The target is hydroxymethylpyrimidine/phosphomethylpyrimidine kinase from Bacillota, an enzyme of thiamine biosynthesis. The sequence used here may represent only one domain. Its site spans helices, strands and loops, mixing charged side chains with hydrophobic ones.

Target sequence: MKTVLSIAGTDPSGGAGIQADLKAMTMNGVFAMSAVTALVVQNTTGVKEIIEMTPAFLGAQIDAVFEDIPPDAVKIGMVASCRLIKKIAERLRIYQAKTLW

Starting antibody Fv: VH: EVQLQESGPSLVKPSQTLSLTCSVTGDLVSSGRWSWIRKFPGNKLEYMGYIDPFGKTYYHPSLKSRISITRDTSKNQYYLQLNSVTTEDTATYYCARGPMDYWGQGTSVTVSS VL: DIVLTQSPATLSVTPGDSVSLSCRASQSIQEGLHWYQQKSHESPRLLIKYATERLSGIPSRFSGSGSGTDFTLSINSVETEDFGMYFCQQAGPYLSTFGGGTKLEIK

Folding the sequences together gives this model.
Amino acid sequence: MKTVLSIAGTDPSGGAGIQADLKAMTMNGVFAMSAVTALVVQNTTGVKEIIEMTPAFLGAQIDAVFEDIPPDAVKIGMVASCRLIKKIAERLRIYQAKTLW
Amino acid sequence: EVQLQESGPSLVKPSQTLSLTCSVTGDLVSSGRWSWIRKFPGNKLEYMGYIDPFGKTYYHPSLKSRISITRDTSKNQYYLQLNSVTTEDTATYYCARGPMDYWGQGTSVTVSS
Amino acid sequence: DIVLTQSPATLSVTPGDSVSLSCRASQSIQEGLHWYQQKSHESPRLLIKYATERLSGIPSRFSGSGSGTDFTLSINSVETEDFGMYFCQQAGPYLSTFGGGTKLEIK
Repeated sequence: MKTVLSIAGTDPSGGAGIQADLKAMTMNGVFAMSAVTALVVQNTTGVKEIIEMTPAFLGAQIDAVFEDIPPDAVKIGMVASCRLIKKIAERLRIYQAKTLW
Repeated sequence: EVQLQESGPSLVKPSQTLSLTCSVTGDLVSSGRWSWIRKFPGNKLEYMGYIDPFGKTYYHPSLKSRISITRDTSKNQYYLQLNSVTTEDTATYYCARGPMDYWGQGTSVTVSS
Repeated sequence: DIVLTQSPATLSVTPGDSVSLSCRASQSIQEGLHWYQQKSHESPRLLIKYATERLSGIPSRFSGSGSGTDFTLSINSVETEDFGMYFCQQAGPYLSTFGGGTKLEIK
């Protein structure tokens, strides 16, 4: 079974973000895992509020996944913060992770 | 509390198969990453291989032709088989839950005529 | 393959001394290095992950530093309970390499 880690923010409406990624991966027979970059107050009418994860907390989420079930590939969603992008890149280099195209 | 306990023979003759059992309590072998590591005389550690939650196995390239790691989820145990042993396989063998946060106490195995 | 070289092989000290243990990687592994302690007749214990991140419950006298190829485990004011073997390990997703170890012993 293929395993994929999605690194993205939430979308409570289910149409994007971690929610959409997990649904799409599961529908395609992939074991889907997640690391959350931001919690978002959102519905189909728009985004109201964002709580961004710290780089340390995001790193810990990524570590917890790789320490148990190393993903065959990693999908990176929209990440607006340079600090989070740097943390993601650092960890993916350490784990020699393959990114999805 | 997770506990791991190795069991098996302490003496094996050259050319025979070494078979070890790791008995696990406090966690399920069907979830997580279960490893075999050995420590040679002189304190060198070798990560022999592991079995993942899906039952897929990963082996050290130098051992790939003669190692087998399996599990029995009904007994909550996992196993090491190492075929065609030589005196160079004399070591203390550890089972461990990856990423190495829980280790068994180790079992000493000597390969000798 | 990454080779991890630990030095010295043995380090003899008196309780209260401060010491540094070295681990050198054959090529850059960035911050991807873990440190373990193994006392006589005990299982290895993870002390430091990702070069500098001390685990909860590990005394503050232990600290890790370095990146790239050169890594150091420092113990300020060694206590009698600290004697034993210390190993470095490359962080990685699959089968990862251990260093040869440093024995910390009482002088």

Helices contribute an acidic stretch (Asp63, Glu67 and Asp68, around Phe66) and a segment from Glu90 to Tyr95. A loop supplies Ile69, Pro70, Pro71 and Asp72, and strands add Thr3 and Phe31.

Binder residues are marked VH or VL, and unmarked residues belong to the target. Numbering runs sequentially along each chain and follows no antibody scheme. All structures and effects on binding are computed, not measured. Each variant is made from, and compared with, the best design so far, called the incumbent.

## Variant 1

VL Y50Q + P93A comes out behind the starting design in the prediction. In CDR-L2, VL Tyr50 lies against Asp63, Ile94 and Tyr95 and hydrogen-bonds to the last, while VL Pro93 in CDR-L3 rests on Pro70 and Tyr95. The variant cannot be placed reliably, perhaps because removing the rings sacrifices too much packing surface.

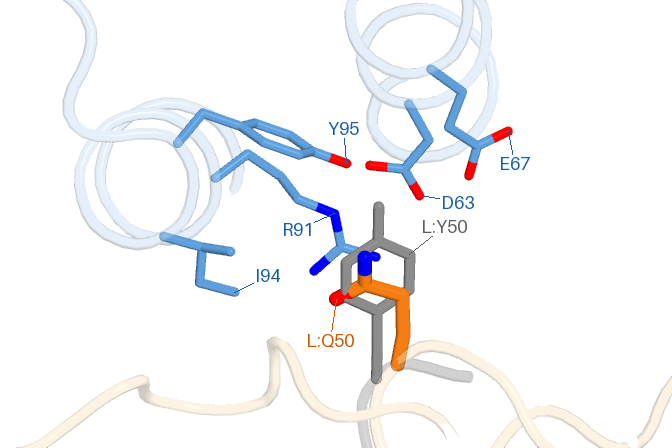
VL Y50Q overlaid on the earlier pose near Asp63, Ile94 and Tyr95, with the old side chain gray, the new one orange and target residues blue. Dashes in these pictures mark polar contacts in a single prediction; the text follows the consensus of the predictions, so the two can differ.

## Variant 2

VH F54L + K56R, both in CDR-H2, is predicted to improve binding greatly and becomes the incumbent. VH Leu54 keeps the phenylalanine's contacts with Phe31 and Ile69 but releases Thr3. Where VH Lys56 had no steady partner, arginine packs against Thr3, hydrogen-bonds to it and to the Pro70 backbone, and forms a salt bridge with Asp72. Its broad guanidinium group suits this cluster of acceptors, and the smaller leucine may give it room, though their contributions cannot be separated.

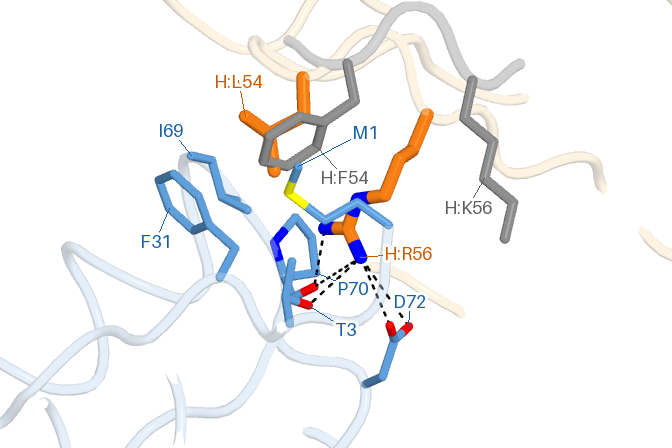
VH F54L + K56R with Thr3, Phe31, Ile69, Pro70 and Asp72.

## Variant 3

With VH P53G + VL L95M, predicted binding is reduced. VH Pro53 in CDR-H2 sits against Asp68 and Ile69, which glycine only grazes. VL position 95 has no steady contact in either form. Lost packing and a looser loop plausibly outweigh small gains elsewhere, including a hydrogen bond from the VH Gly32 backbone to Asp68.

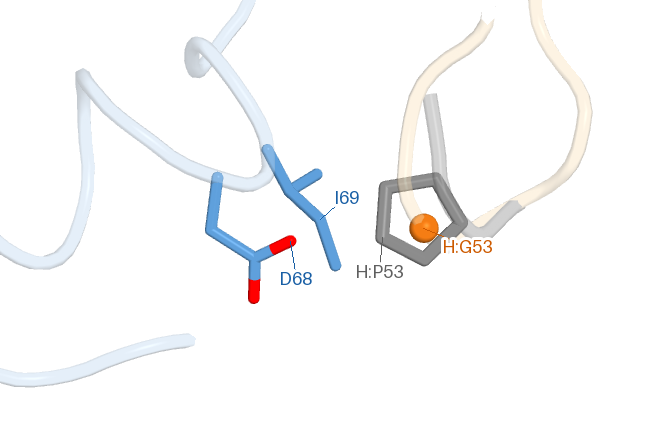
VH P53G beside Asp68 and Ile69.

## Variant 4

VH R33L + L54P comes out far behind in the prediction. VH Arg33 in CDR-H1 hydrogen-bonds to the Phe66 backbone and lies along Glu67. A leucine side chain cannot donate that bond, and proline at VH 54 may distort the loop facing Phe31 and Ile69. No dependable pose emerges to distinguish these explanations.

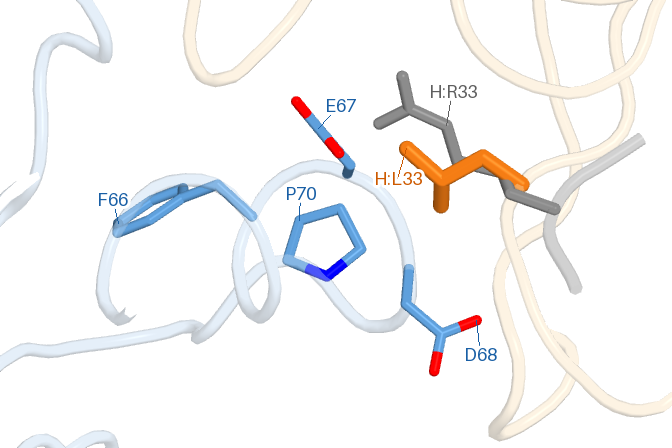
VH R33L overlaid on the earlier pose near Phe66, Glu67 and Asp68.

## Variant 5

VH L54N + VL I29V is predicted to impair binding severely. Asparagine brings a polar amide where leucine met hydrophobic Phe31 and Ile69, a likely mismatch. VL Ile29 in CDR-L1 only brushes Ile94 in the incumbent. The new contacts are unknown because the variant's placement is uncertain.

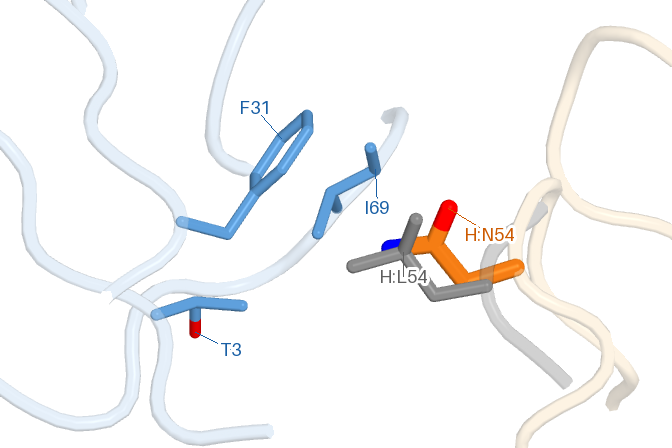
VH L54N with Thr3, Phe31 and Ile69.

## Variant 6

For VH G32A + VL I29V, predicted binding is reduced. Before and after, VH position 32 in CDR-H1 only skims Asp68, as VL position 29 does Ile94. The contacts do not explain the loss.

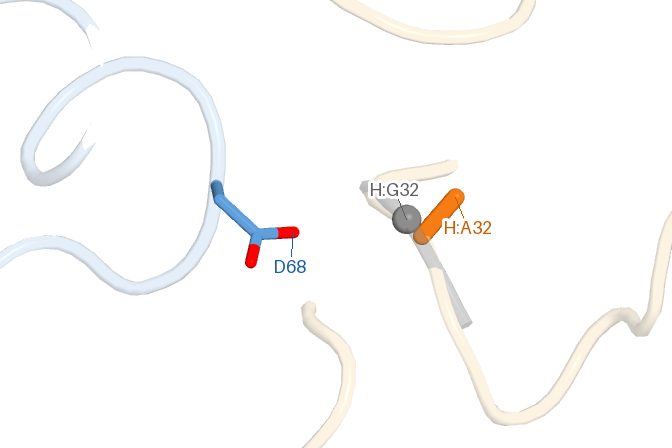
VH G32A beside Asp68.

## Variant 7

VH L54F + VL Q30V falls far behind in the prediction. Valine shortens a CDR-L1 side chain that rested on Arg93, and phenylalanine returns to the position facing Phe31 and Ile69. Its ring might now crowd VH Arg56, but there is no trustworthy pose, and either change could be responsible.

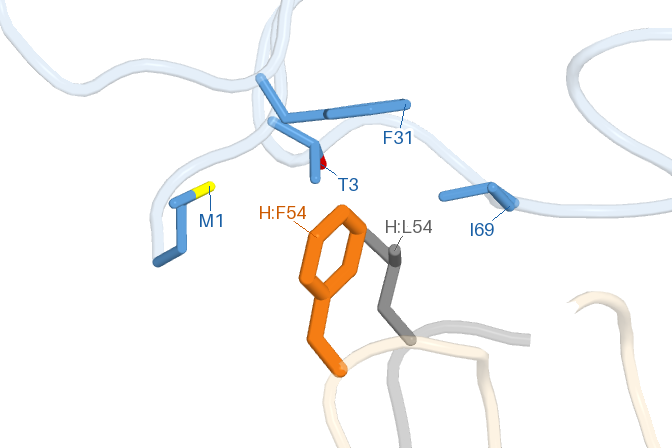
VH L54F among Met1, Thr3, Phe31 and Ile69.

## Variant 8

With VH R33N + L54M, predicted binding is sharply reduced. Asparagine lacks the reach and charge that arginine brought to Phe66 and Glu67. Methionine remains hydrophobic but may fit Phe31 and Ile69 less snugly than branched leucine. Both readings are inferences, as the modelled complex has no settled arrangement.

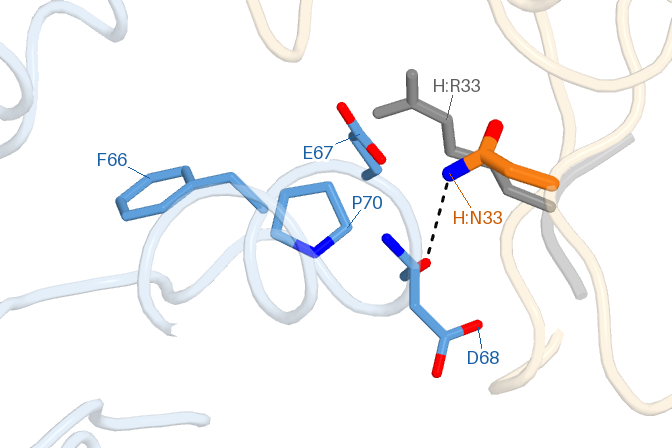
VH R33N near Phe66, Glu67 and Asp68.

## Variant 9

VH G32H + R33V is predicted to impair binding greatly. Histidine adds bulk where glycine scarcely met Asp68, and valine cannot reproduce arginine's bond to the Phe66 backbone. As with the other replacements of VH Arg33, no reliable pose results. This suggests that the acidic stretch favors arginine, although a second change is present each time.

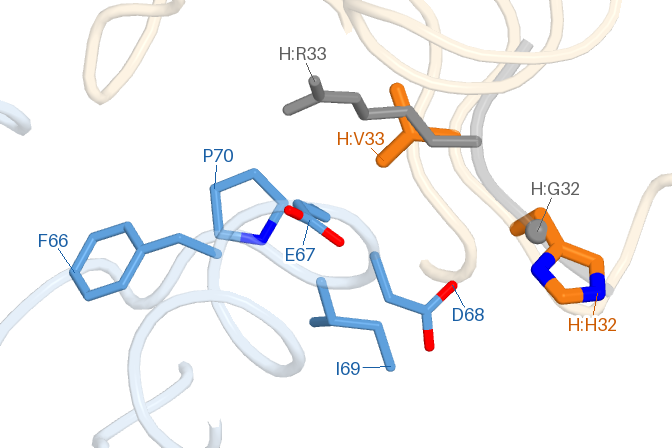
VH G32H + R33V overlaid on the earlier pose near Phe66, Glu67 and Asp68.

## Variant 10

VH G32L + VL Y50W comes out behind in the prediction. VH Leu32 gains packing against Glu67 and Asp68, and its backbone hydrogen-bonds to Asp68. VL Trp50 covers Asp63, Arg91, Ile94 and Tyr95 but lacks tyrosine's hydrogen bond to Tyr95. Broader contact may be a poor exchange for a well-placed hydroxyl.

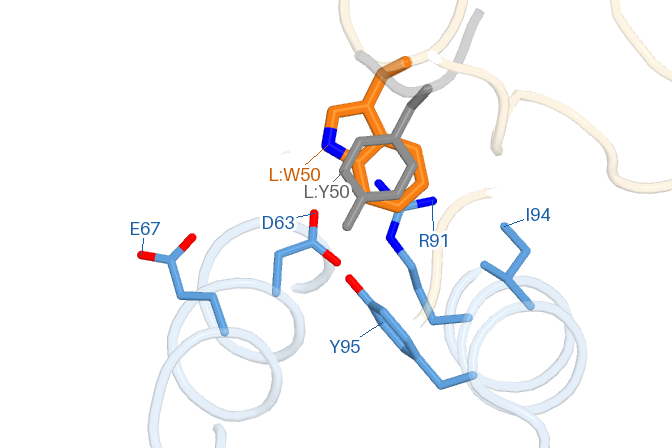
VL Y50W with Asp63, Arg91, Ile94 and Tyr95.

## Variant 11

VL G92I + P93L leaves predicted binding much reduced. In the incumbent, VL Gly92 lightly touches Ile94 and Tyr95, and VL Pro93 rests on Pro70 and Tyr95. The variant finds no convincing placement. Glycine and proline often set a loop's shape, so bulky replacements may deform CDR-L3 or crowd the target.

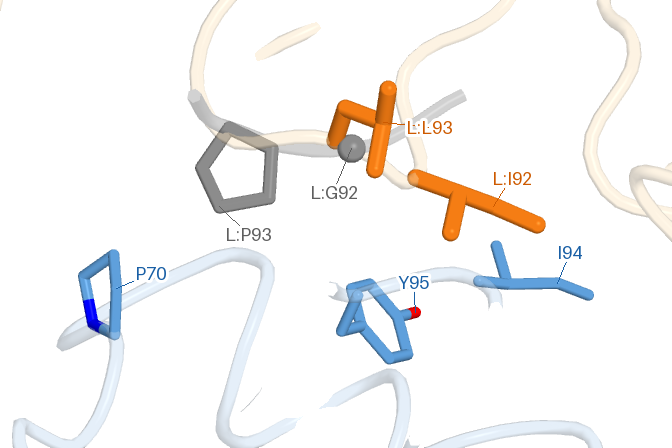
VL G92I + P93L near Pro70, Ile94 and Tyr95.

## Variant 12

With VL E31K + Y94W, predicted binding is essentially unchanged, and the incumbent stays. In CDR-L1, VL Glu31 sits near the like charge of Glu90; lysine removes that pairing but merely brushes Ile94. In CDR-L3, VL Trp94 settles against Pro70, which tyrosine only grazed. These apparently helpful changes bring no net gain.

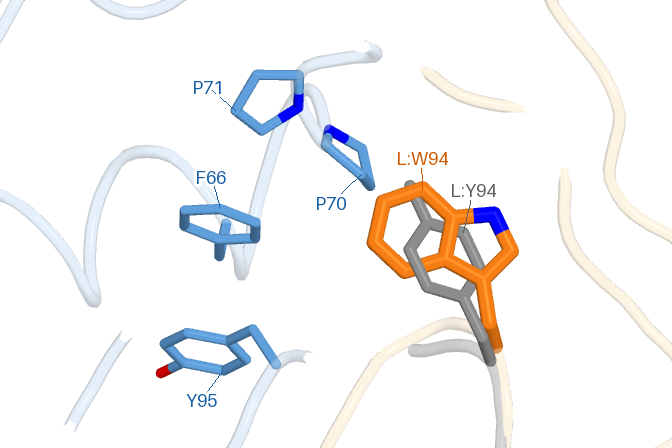
VL Y94W with Pro70, Pro71 and Tyr95.

## Variant 13

VH P99G + VL Q30Y is predicted to impair binding. Glycine in CDR-H3 gives up most of proline's contact with Glu67, although VL Lys49 gains a salt bridge to that residue. VL Tyr30 lies against Arg93 as glutamine did. The cost could lie in the lost proline packing or in accommodating the larger tyrosine.

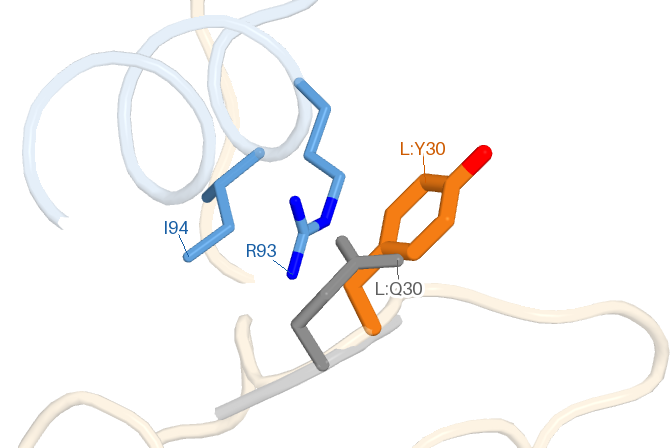
VL Q30Y beside Arg93 and Ile94.

## Variant 14

VH D52E + VL Y94R comes out ahead in the prediction, and both changes are carried forward. In CDR-H2, the longer VH Glu52 packs against Pro70, which aspartate hardly reached. VL Arg94 trades tyrosine's glancing contacts for a salt bridge to Asp72, already a partner of VH Arg56. Together these gains appear to outweigh the loss of VL Pro93 packing against Pro70 and Tyr95.

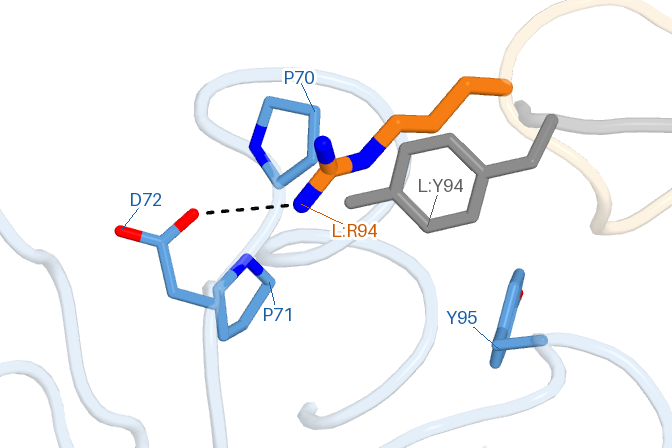
VL Y94R with Pro70, Pro71, Asp72 and Tyr95.

## Variant 15

With VH W34R + Y50F, predicted binding is improved, making this the incumbent. VH position 34 in CDR-H1 has no steady target contact with either side chain. VH Phe50 in CDR-H2 rests on Pro70 just as tyrosine did. The contacts leave the gain unexplained.

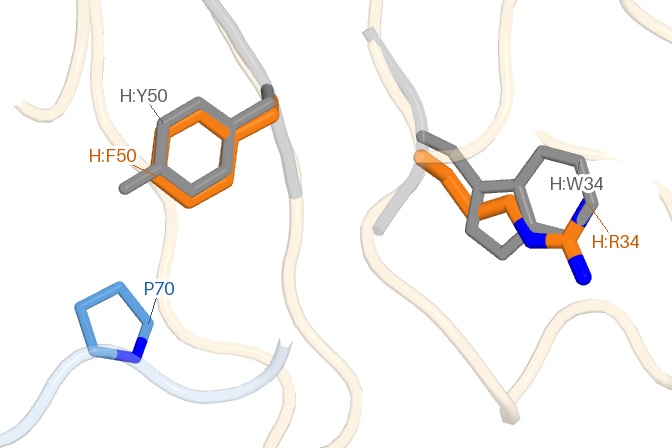
VH W34R + Y50F shown with Pro70.

## Variant 16

VH E52D + P99G comes out about level in the prediction and is not kept. The shorter side chains loosen contact with Pro70 and Glu67 respectively, and VL Tyr50 loses a hydrogen bond it makes to Glu67 in the incumbent. In possible compensation, VL Lys49 forms a salt bridge with Glu67 and VH Arg33 packs against Asp68.

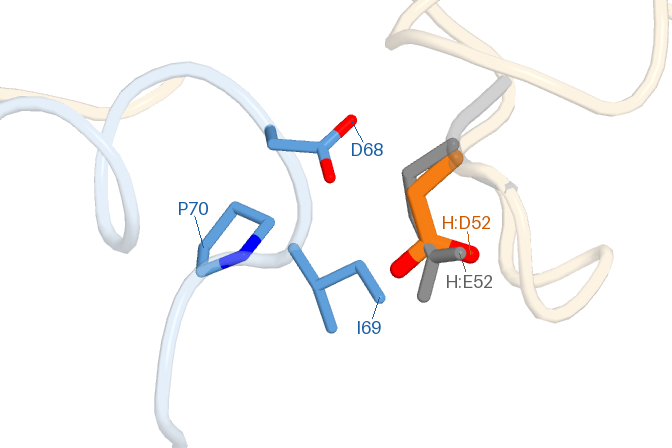
VH E52D near Asp68, Ile69 and Pro70.

## Variant 17

VH L54F + R56K, which restores the starting residues at these positions, is predicted to impair binding greatly. VH Phe54 regains contact with Thr3. VH Lys56 keeps a salt bridge to Asp72 but lacks arginine's hydrogen bonds to Thr3 and the Pro70 backbone. VH Glu52 also loses its packing against Pro70, and VL Arg94 its bridge to Asp72. Positive charge alone seems insufficient to hold this network together.

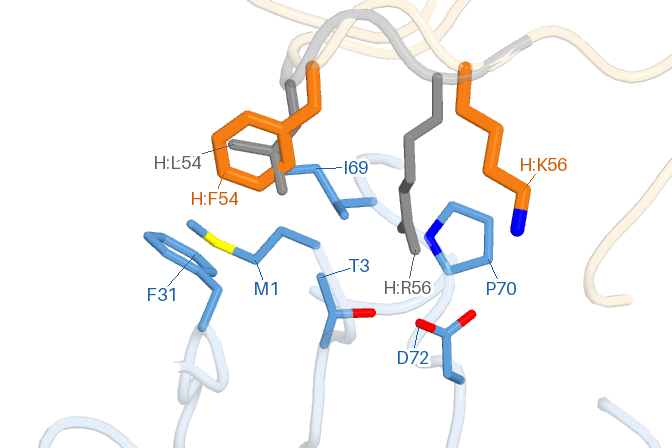
VH L54F + R56K with Thr3, Phe31, Ile69, Pro70 and Asp72.

## Variant 18

VH P53R + VL Y50F comes out far behind in the prediction. VH Arg53 retains contact with Ile69 and gains a salt bridge and a backbone hydrogen bond to Asp68. However, VL Phe50, lying against Asp63, Arg91 and Ile94, has no hydroxyl to bond with Glu67 and Tyr95, and VH Glu52 slips from Pro70. The missing hydroxyl, a CDR-H2 loop deprived of its proline, or both may account for the loss.

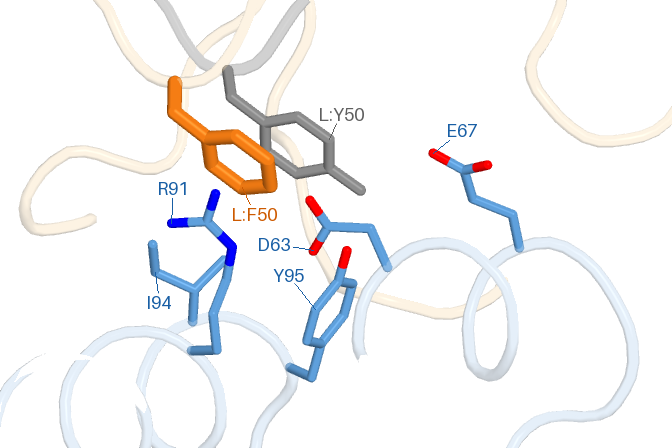
VL Y50F with Asp63, Glu67, Arg91, Ile94 and Tyr95.

## The final design and what the target favors

The best design is variant 15, carrying VH W34R + Y50F + D52E + F54L + K56R and VL Y94R. Its predicted binding is far better than that of the start, and its interface is modelled with confidence.

Final sequence: VH: EVQLQESGPSLVKPSQTLSLTCSVTGDLVSSGRRSWIRKFPGNKLEYMGFIEPLGRTYYHPSLKSRISITRDTSKNQYYLQLNSVTTEDTATYYCARGPMDYWGQGTSVTVSS VL: DIVLTQSPATLSVTPGDSVSLSCRASQSIQEGLHWYQQKSHESPRLLIKYATERLSGIPSRFSGSGSGTDFTLSINSVETEDFGMYFCQQAGPRLSTFGGGTKLEIK

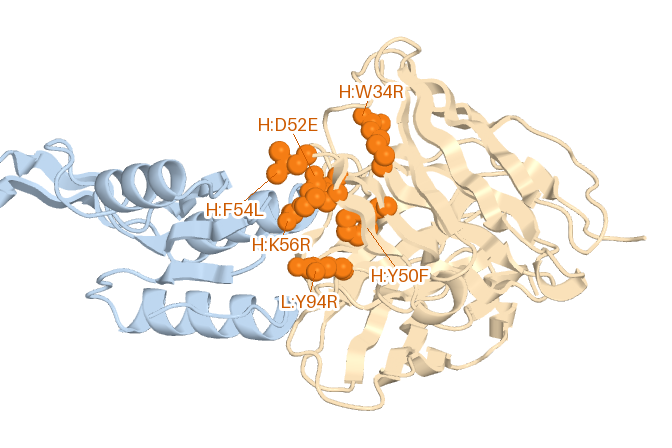
The whole final complex, with the target pale blue, the binder pale orange and side chains that differ from the start as orange spheres.

Because changes come in pairs, preferences at single positions remain inferences. The predictions favor a binder that surrounds the loop from Ile69 to Asp72. Arginine at VH 56 links Thr3, the Pro70 backbone and Asp72, with arginine at VL 94 sharing that carboxylate. Leucine at VH 54 offers a compact hydrophobic surface to Phe31 and Ile69, and VH Pro53 meets Asp68 and Ile69. VH Phe50 and VH Glu52 cover Pro70, though the glutamate appears replaceable.

Along the helices, the predictions favor a long, positive hydrogen-bond donor at VH 33 and tyrosine at VL 50, which offers both a ring and a hydroxyl. VH Pro99 against Glu67, VL Gln30 against Arg93 and Ile94, and VL Glu53 paired with Arg91 complete the interface.

The predictions disfavor variants that replace VH Arg33, VH Leu54, VH Arg56 or VL Tyr50, even with similar residues. They also disfavor those that enlarge VH Gly32 or VL Gly92 or remove VH Pro53 or VL Pro93. Added bulk or a new salt bridge is unlikely to help here if it costs existing hydrogen bonds or loop shape.